The target is a bacterial DUF4258 domain-containing protein.

Target sequence: MVSYVNSPKVRFSRHAIQRMFERSIPSSVVAQVARNGAIIEDYPNDAPSPSRLQLGWNGGYPLHVVVAQDPDGSLTVITTYIPELDRWEGNYRRRKKK

Starting binder sequence: MKVEYDGNLRVKRDGNRLEIEFRVEDDFKVVIFYKNGKPSPLVIERDGEVFEAQLKSYDPDRVSLEVEDLSEEDMELAKEGAREILRVIREQ

The predicted pose of the binder on its target:
Amino acid sequence: MVSYVNSPKVRFSRHAIQRMFERSIPSSVVAQVARNGAIIEDYPNDAPSPSRLQLGWNGGYPLHVVVAQDPDGSLTVITTYIPELDRWEGNYRRRKKK
Amino acid sequence: MKVEYDGNLRVKRDGNRLEIEFRVEDDFKVVIFYKNGKPSPLVIERDGEVFEAQLKSYDPDRVSLEVEDLSEEDMELAKEGAREILRVIREQ
């Protein structure tokens, strides 16, 4: 038997859980963005695992999720936040110049 | 911010936020966060691996946890940690 993950398991770092709780961001939405969000920045040299910044949506509101790809095929959410327009362009994909 | 230690427990208070951590050695932790009197899910850490648990009861005498993929041994430690955390909260 070969078992594989069609929808990778999403884990949350302690920091991510604290941030989701403090900011009232549902963990189901964060997990959906971690699995299916648009990759807007790539951090291939992150330790202990490569990570990426992904964009998704909580209803009509943007959400950024930093997610690491674990060796076992799982995803770990490192942090999450609601991107602000004073730091991000209106599509939330590119940082504003200072 | 106030930080108190009592054996395996650390209580950290910062305004409307409370963090209570139960620790066994350096490799097992149970943590809960409060904001404005409302609790987070229970966070369980084993050797850096993090598990999110739902407390089904906030009565320290009736601890029940819902969590995926936690070993039977760590489930028992997590219940002990949750019990001690809930006792601290009740005494607040």

All structures and binding effects described here are computed predictions, and none has been measured in an experiment.

## Round 1

Problem: What happens when the starting binder takes F33V on strand 4 and E52Y on strand 6?

Solution: The predicted effect is strongly negative. Binder F33 originally rests against target Q18 and F21, while E52 only grazes target F12 and I17. The variant cannot be placed reliably on the target. Valine may be too small to replace the ring, though the two mutations are not tested separately. The starting design remains the running best.

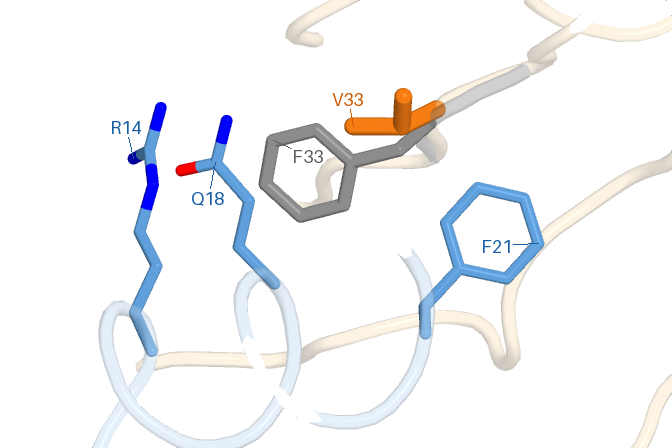
F33V laid onto the earlier pose near target R14, Q18 and F21, with the old side chain gray, the new one orange and target residues blue. In every panel, a dashed line is a polar contact in that particular model; the text counts only contacts that most of the models share.

## Round 2

Problem: How does the binder respond to R10K on strand 2 together with E52R?

Solution: The modelled interaction gets weaker. Binder R10 sits near target R14, a like charge, and E52 brushes the target. Afterwards the binder docks differently, and neither K10 nor R52 holds a steady contact. Any relief of repulsion seems outweighed, but either mutation could be responsible.

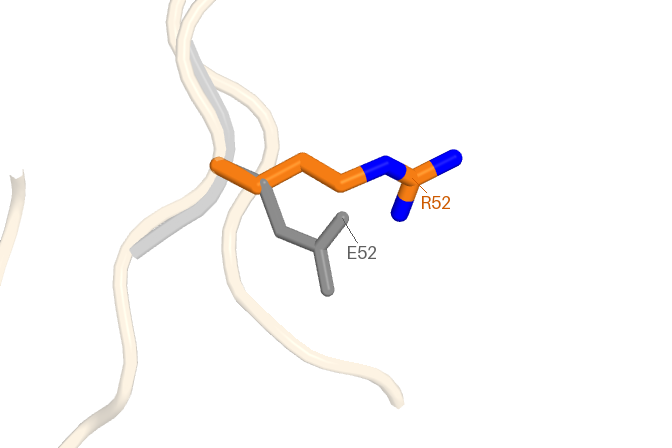
E52R, with the old binder laid onto the new pose and no target residue close enough to draw.

## Round 3

Problem: K38R exchanges one positive side chain for another in a binder loop. Does it matter?

Solution: The mutation is predicted to be helpful, and it enters the running best. K38 skims target F21, whereas R38 also reaches target S24. Arginine's broad tip, rich in hydrogen-bond donors, may suit an aromatic ring beside a serine. The contacts remain light, however, and binder V43 stops packing against target R14, so this explanation is tentative.

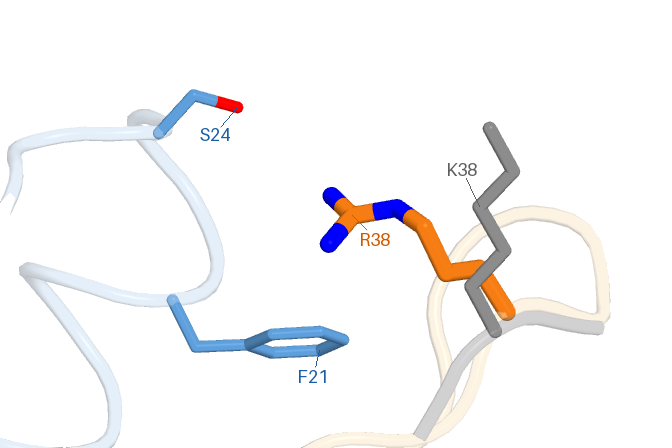
K38R beside target F21 and S24.

## Round 4

Problem: E19D shortens an acidic side chain on binder strand 3. What follows?

Solution: The modelled interaction gets much weaker. Binder E19 forms a salt bridge with target R14, and with D19 no dependable binding arrangement emerges. Aspartate keeps the charge but is one carbon shorter, which suggests that the bridge depends on reach.

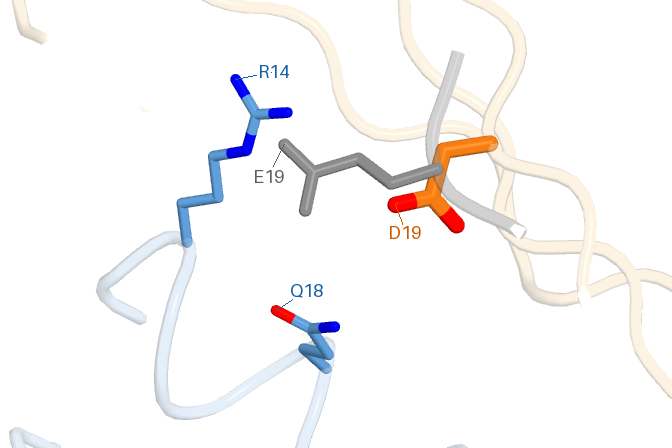
E19D beside target R14 and Q18.

## Round 5

Problem: What about E19Q, which keeps the length and removes the charge?

Solution: This is predicted to be very harmful. A neutral amide cannot reproduce the salt bridge to target R14, and the binder's placement becomes uncertain. Together with round 4, this implies that position 19 needs both length and negative charge.

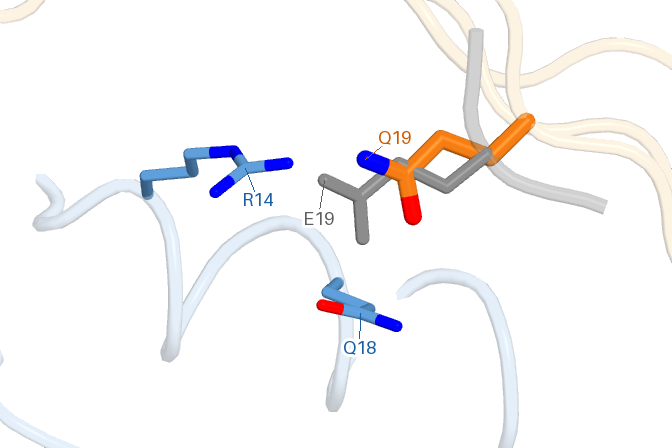
E19Q with target R14 and Q18.

## Round 6

Problem: How does the binder fare with E19L and R38Y, which replace two charged residues?

Solution: The predicted effect is strongly negative. In the running best, E19 pairs with target R14 and R38 lightly meets target F21 and S24; the variant has no convincing docked position. Losing the acid is probably enough to explain this, so little can be learned about tyrosine at 38.

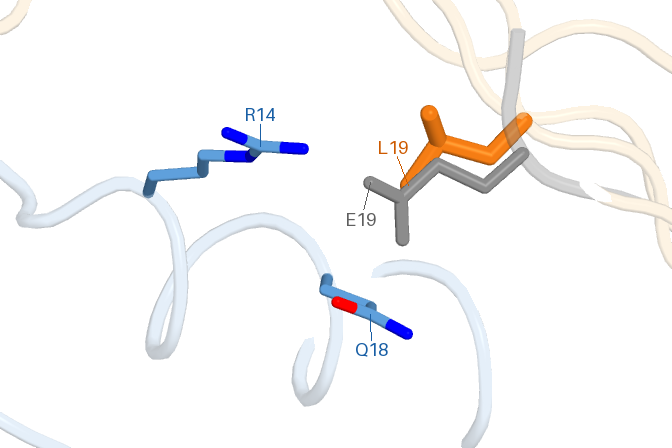
E19L near target R14 and Q18.

## Round 7

Problem: What do the adjacent binder loop mutations R38F and P39V do?

Solution: The modelled interaction gets weaker. F38 packs against target F21, which R38 only skims, and V39 grazes that ring as proline does. Binder V43 also regains target R14. However, target E22 loses its salt bridge with binder R17, along with packing and a backbone hydrogen bond from binder K35. These losses plausibly outweigh the new packing, though neither mutation can be singled out.

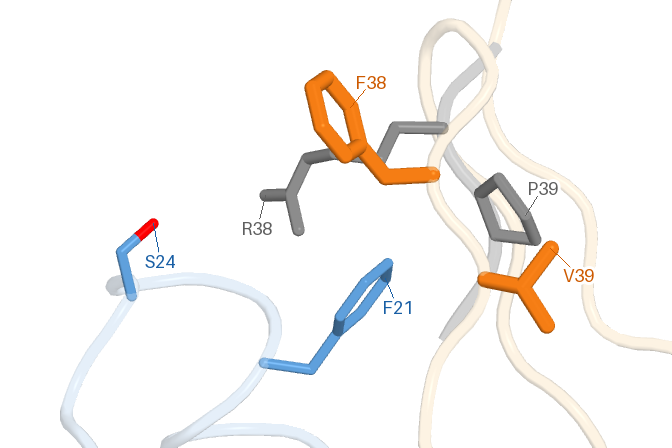
R38F and P39V beside target F21 and S24.

## Round 8

Problem: E19S and V50T put hydroxyl groups on binder strands 3 and 6. What is the result?

Solution: The pair is predicted to be very harmful, leaving no trustworthy model of the complex. Serine has neither the charge nor the reach that E19 uses to meet target R14. Binder V50 lies loosely against target F12, S13, R14 and I17, but any effect of threonine there is obscured by the change at 19.

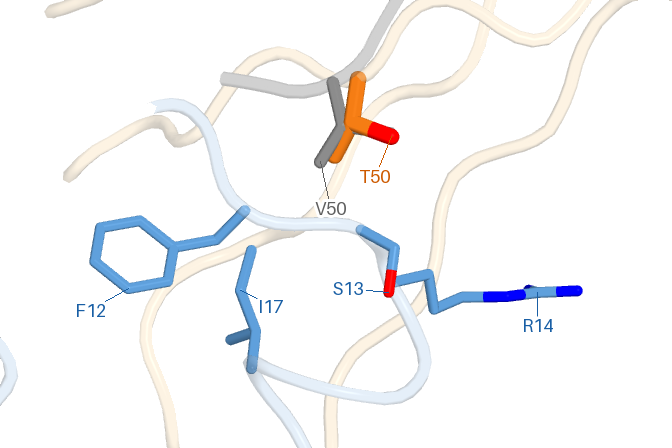
V50T among target F12, S13, R14 and I17.

## Round 9

Problem: How does E52Y fare when its partner in the binder is F33L?

Solution: The predicted effect is strongly negative. In the running best, F33 covers target Q18 and F21, and E52 leans on target I17. The variant finds no reliable pose. Leucine may be a poor substitute for a flat ring, but E52Y is also present in round 1 and could account for both results.

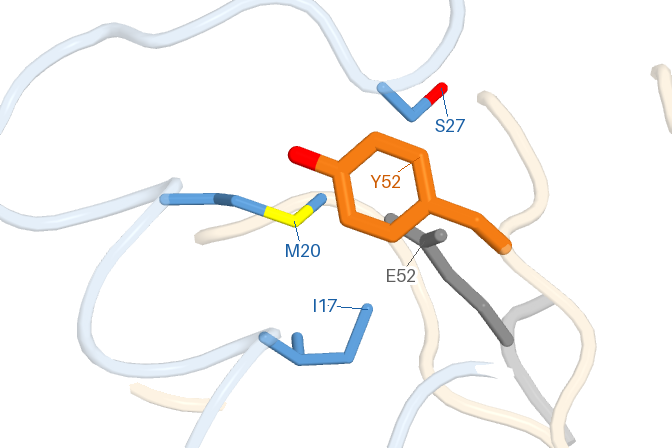
E52Y near target I17, M20 and S27.

## Round 10

Problem: What does V50E alone do on binder strand 6?

Solution: The modelled interaction gets much weaker. V50 makes only glancing contact with target F12, S13, R14 and I17, yet with E50 the binder cannot be positioned with confidence. Despite the positive R14 nearby, this partly nonpolar spot may not accommodate a longer, charged side chain.

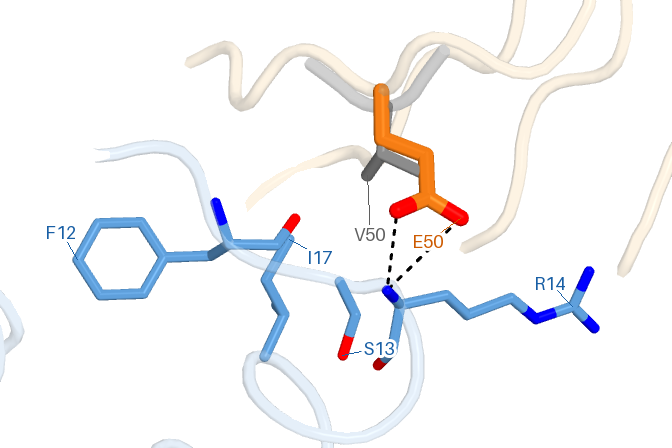
V50E among target F12, S13, R14 and I17.

## Round 11

Problem: R17L and E52M make sites on binder strands 3 and 6 nonpolar. What is the effect?

Solution: The modelled interaction gets stronger, and both mutations join the running best. L17 gives up arginine's salt bridge with target E22 but still packs there, adding target Q18 and F21. M52 keeps the contact with target I17 and extends to F12. Binder K35 loses its hold on target E22. Broader coverage of hydrophobic surface probably repays the lost polar bonds, although each mutation's share is unknown.

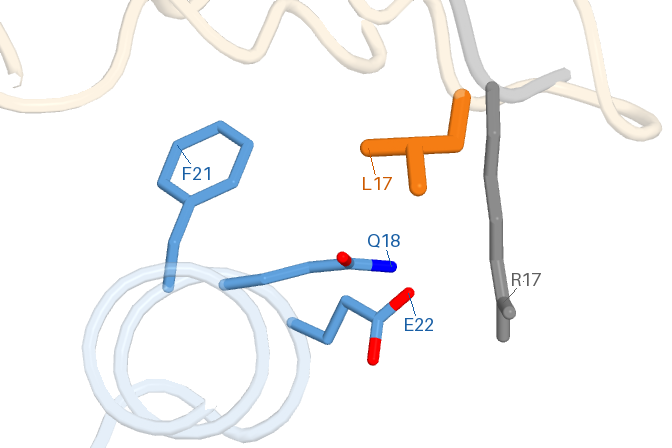
R17L beside target Q18, F21 and E22.

## Round 12

Problem: What happens when F33W enlarges one binder side chain and V50A shrinks another?

Solution: The pair is predicted to be harmless, with no clear gain, so the running best is unchanged. W33 keeps target Q18 and F21 and adds R14. A50 trades valine's light contacts for packing against target R14, and binder K35 regains its hydrogen bond to the target E22 backbone. A larger aromatic at 33 seems acceptable, at least alongside alanine at 50.

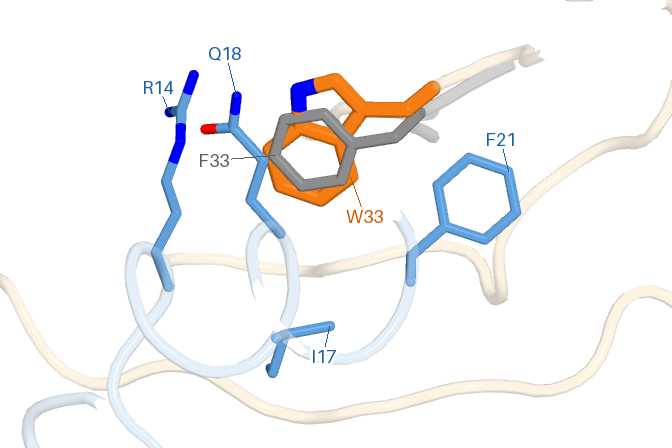
F33W with target R14, I17, Q18 and F21.

## Round 13

Problem: How does the binder respond to L17N on strand 3 and S40D in a loop?

Solution: The predicted effect is strongly negative. L17 lies against target Q18, F21 and E22, but N17 retains only F21. Binder S40 packs against that same ring, which D40 hardly reaches. The likely lesson is that this aromatic patch is poorly served by more polar neighbours that cover less of it.

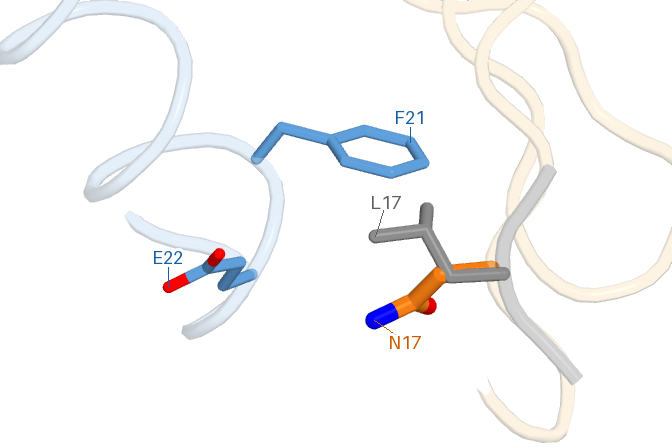
L17N near target F21 and E22, with the old binder laid onto the new pose.

## Round 14

Problem: What comes of combining K29L and F33A on binder strand 4?

Solution: The combination is predicted to be very harmful. K29L removes a positive charge near target R14, while F33A strips away the ring that meets target Q18 and F21. No credible pose remains. The missing ring is the likelier cause, in line with rounds 1 and 9, but it is not isolated here either.

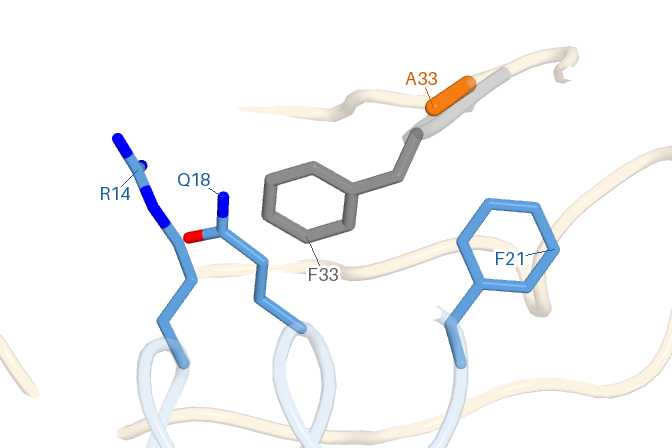
F33A beside target R14, Q18 and F21.

## Round 15

Problem: What is the effect of K2E on binder strand 1 with the loop mutation P39Y?

Solution: The predicted effect is positive, and the running best takes both. Position 2 has no lasting target contact before or after, and Y39, like proline, only brushes target F21. Binder L17 even loses its packing against target Q18. The contacts do not explain the gain.

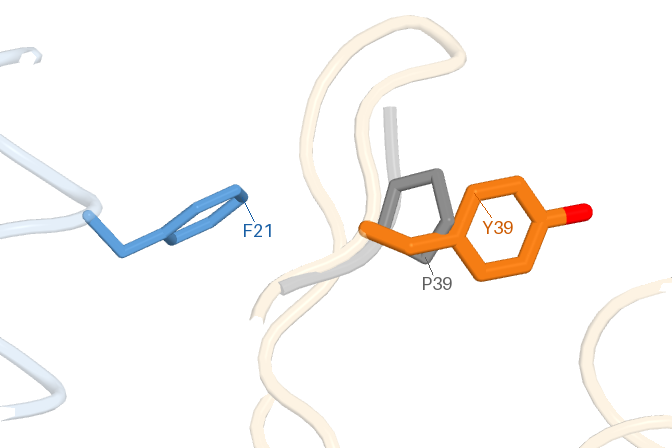
P39Y beside target F21.

## Round 16

Problem: What do D47N in a binder loop and M75L in its helix change?

Solution: The modelled interaction stays about the same, and neither is kept. Both positions lack steady contact with the target in either form, which fits the neutral result.

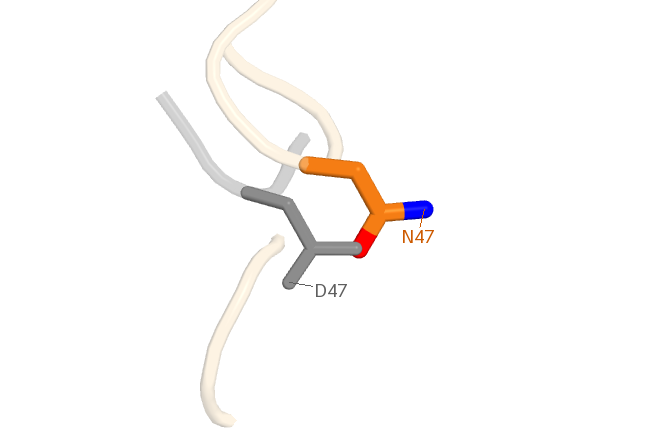
D47N, with no target residue close enough to draw.

## Round 17

Problem: L9A trims a side chain on binder strand 2. What follows?

Solution: It is predicted to be harmless but is not carried forward. Neither leucine nor alanine engages the target, so the interface apparently does not need bulk here.

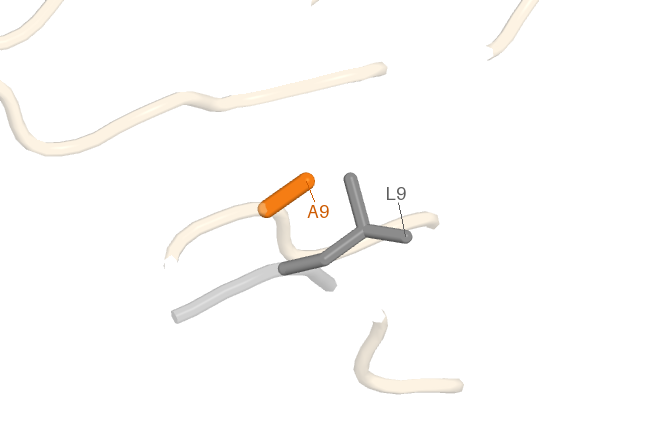
L9A, with no target residue within drawing range.

## Round 18

Problem: Does neutralizing a binder loop charge with D27N make a difference?

Solution: The predicted effect is roughly neutral, and the running best stands. Unlike binder E19, this acid has no consistent partner on the target, and the amide gains none.

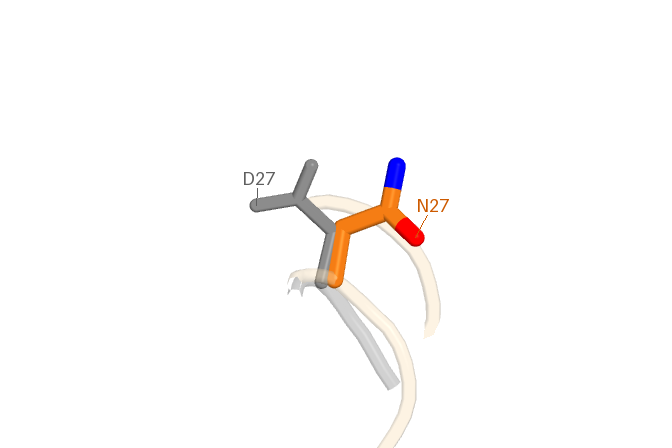
D27N, with no target residue near enough to show.

## Round 19

Problem: How do the binder loop mutations Q54V and V63P fare together?

Solution: The modelled interaction is essentially unchanged, and they are not adopted. Neither site holds a target contact before or after, and the loop appears to tolerate proline's restricted backbone.

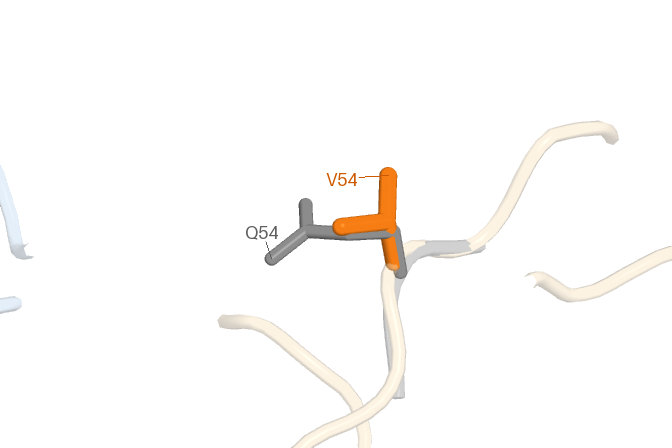
Q54V, with no target residue close enough to draw.

## What the predictions favor

The best design overall is the one from round 15, carrying K2E, R17L, K38R, P39Y and E52M. Its modelled interaction is much stronger than that of the starting binder, and its interface is predicted with confidence.

Final binder sequence: MEVEYDGNLRVKRDGNLLEIEFRVEDDFKVVIFYKNGRYSPLVIERDGEVFMAQLKSYDPDRVSLEVEDLSEEDMELAKEGAREILRVIREQ

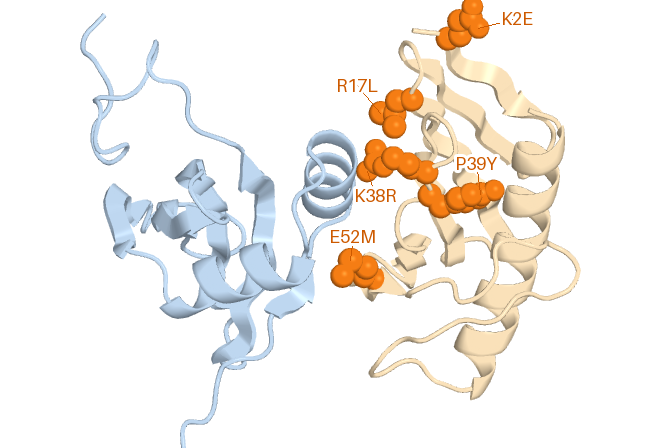
The final complex, with the target pale blue, the binder pale orange and side chains that differ from the start as orange spheres.

The predictions favor a binder that surrounds target R14 with acids. Binder E19, E21 and E45 form salt bridges to it, while V31 and V43 pack against it. Position 19 appears to need glutamate specifically, since both shortening and neutralizing it are predicted to be very harmful. Binder D69 adds a salt bridge to target K9.

Around target F21, the models favor close packing, supplied by binder L17, F33, K35, R38 and S40. Leucine suits position 17, and an aromatic ring seems preferred at 33, though both conclusions rest on paired mutations. Arginine is favored over lysine at 38, and in the final model it hydrogen-bonds to target S24 and the backbone of target F21. Beside target F12 and I17, the preferred combination is a flexible nonpolar methionine at binder position 52 and a small uncharged residue at 50.

The predictions argue against replacing binder E19, placing glutamate at 50, removing the ring at 33, or making 17 and 40 more polar together. Tyrosine and arginine at 52 are also suspect, although neither is tested alone.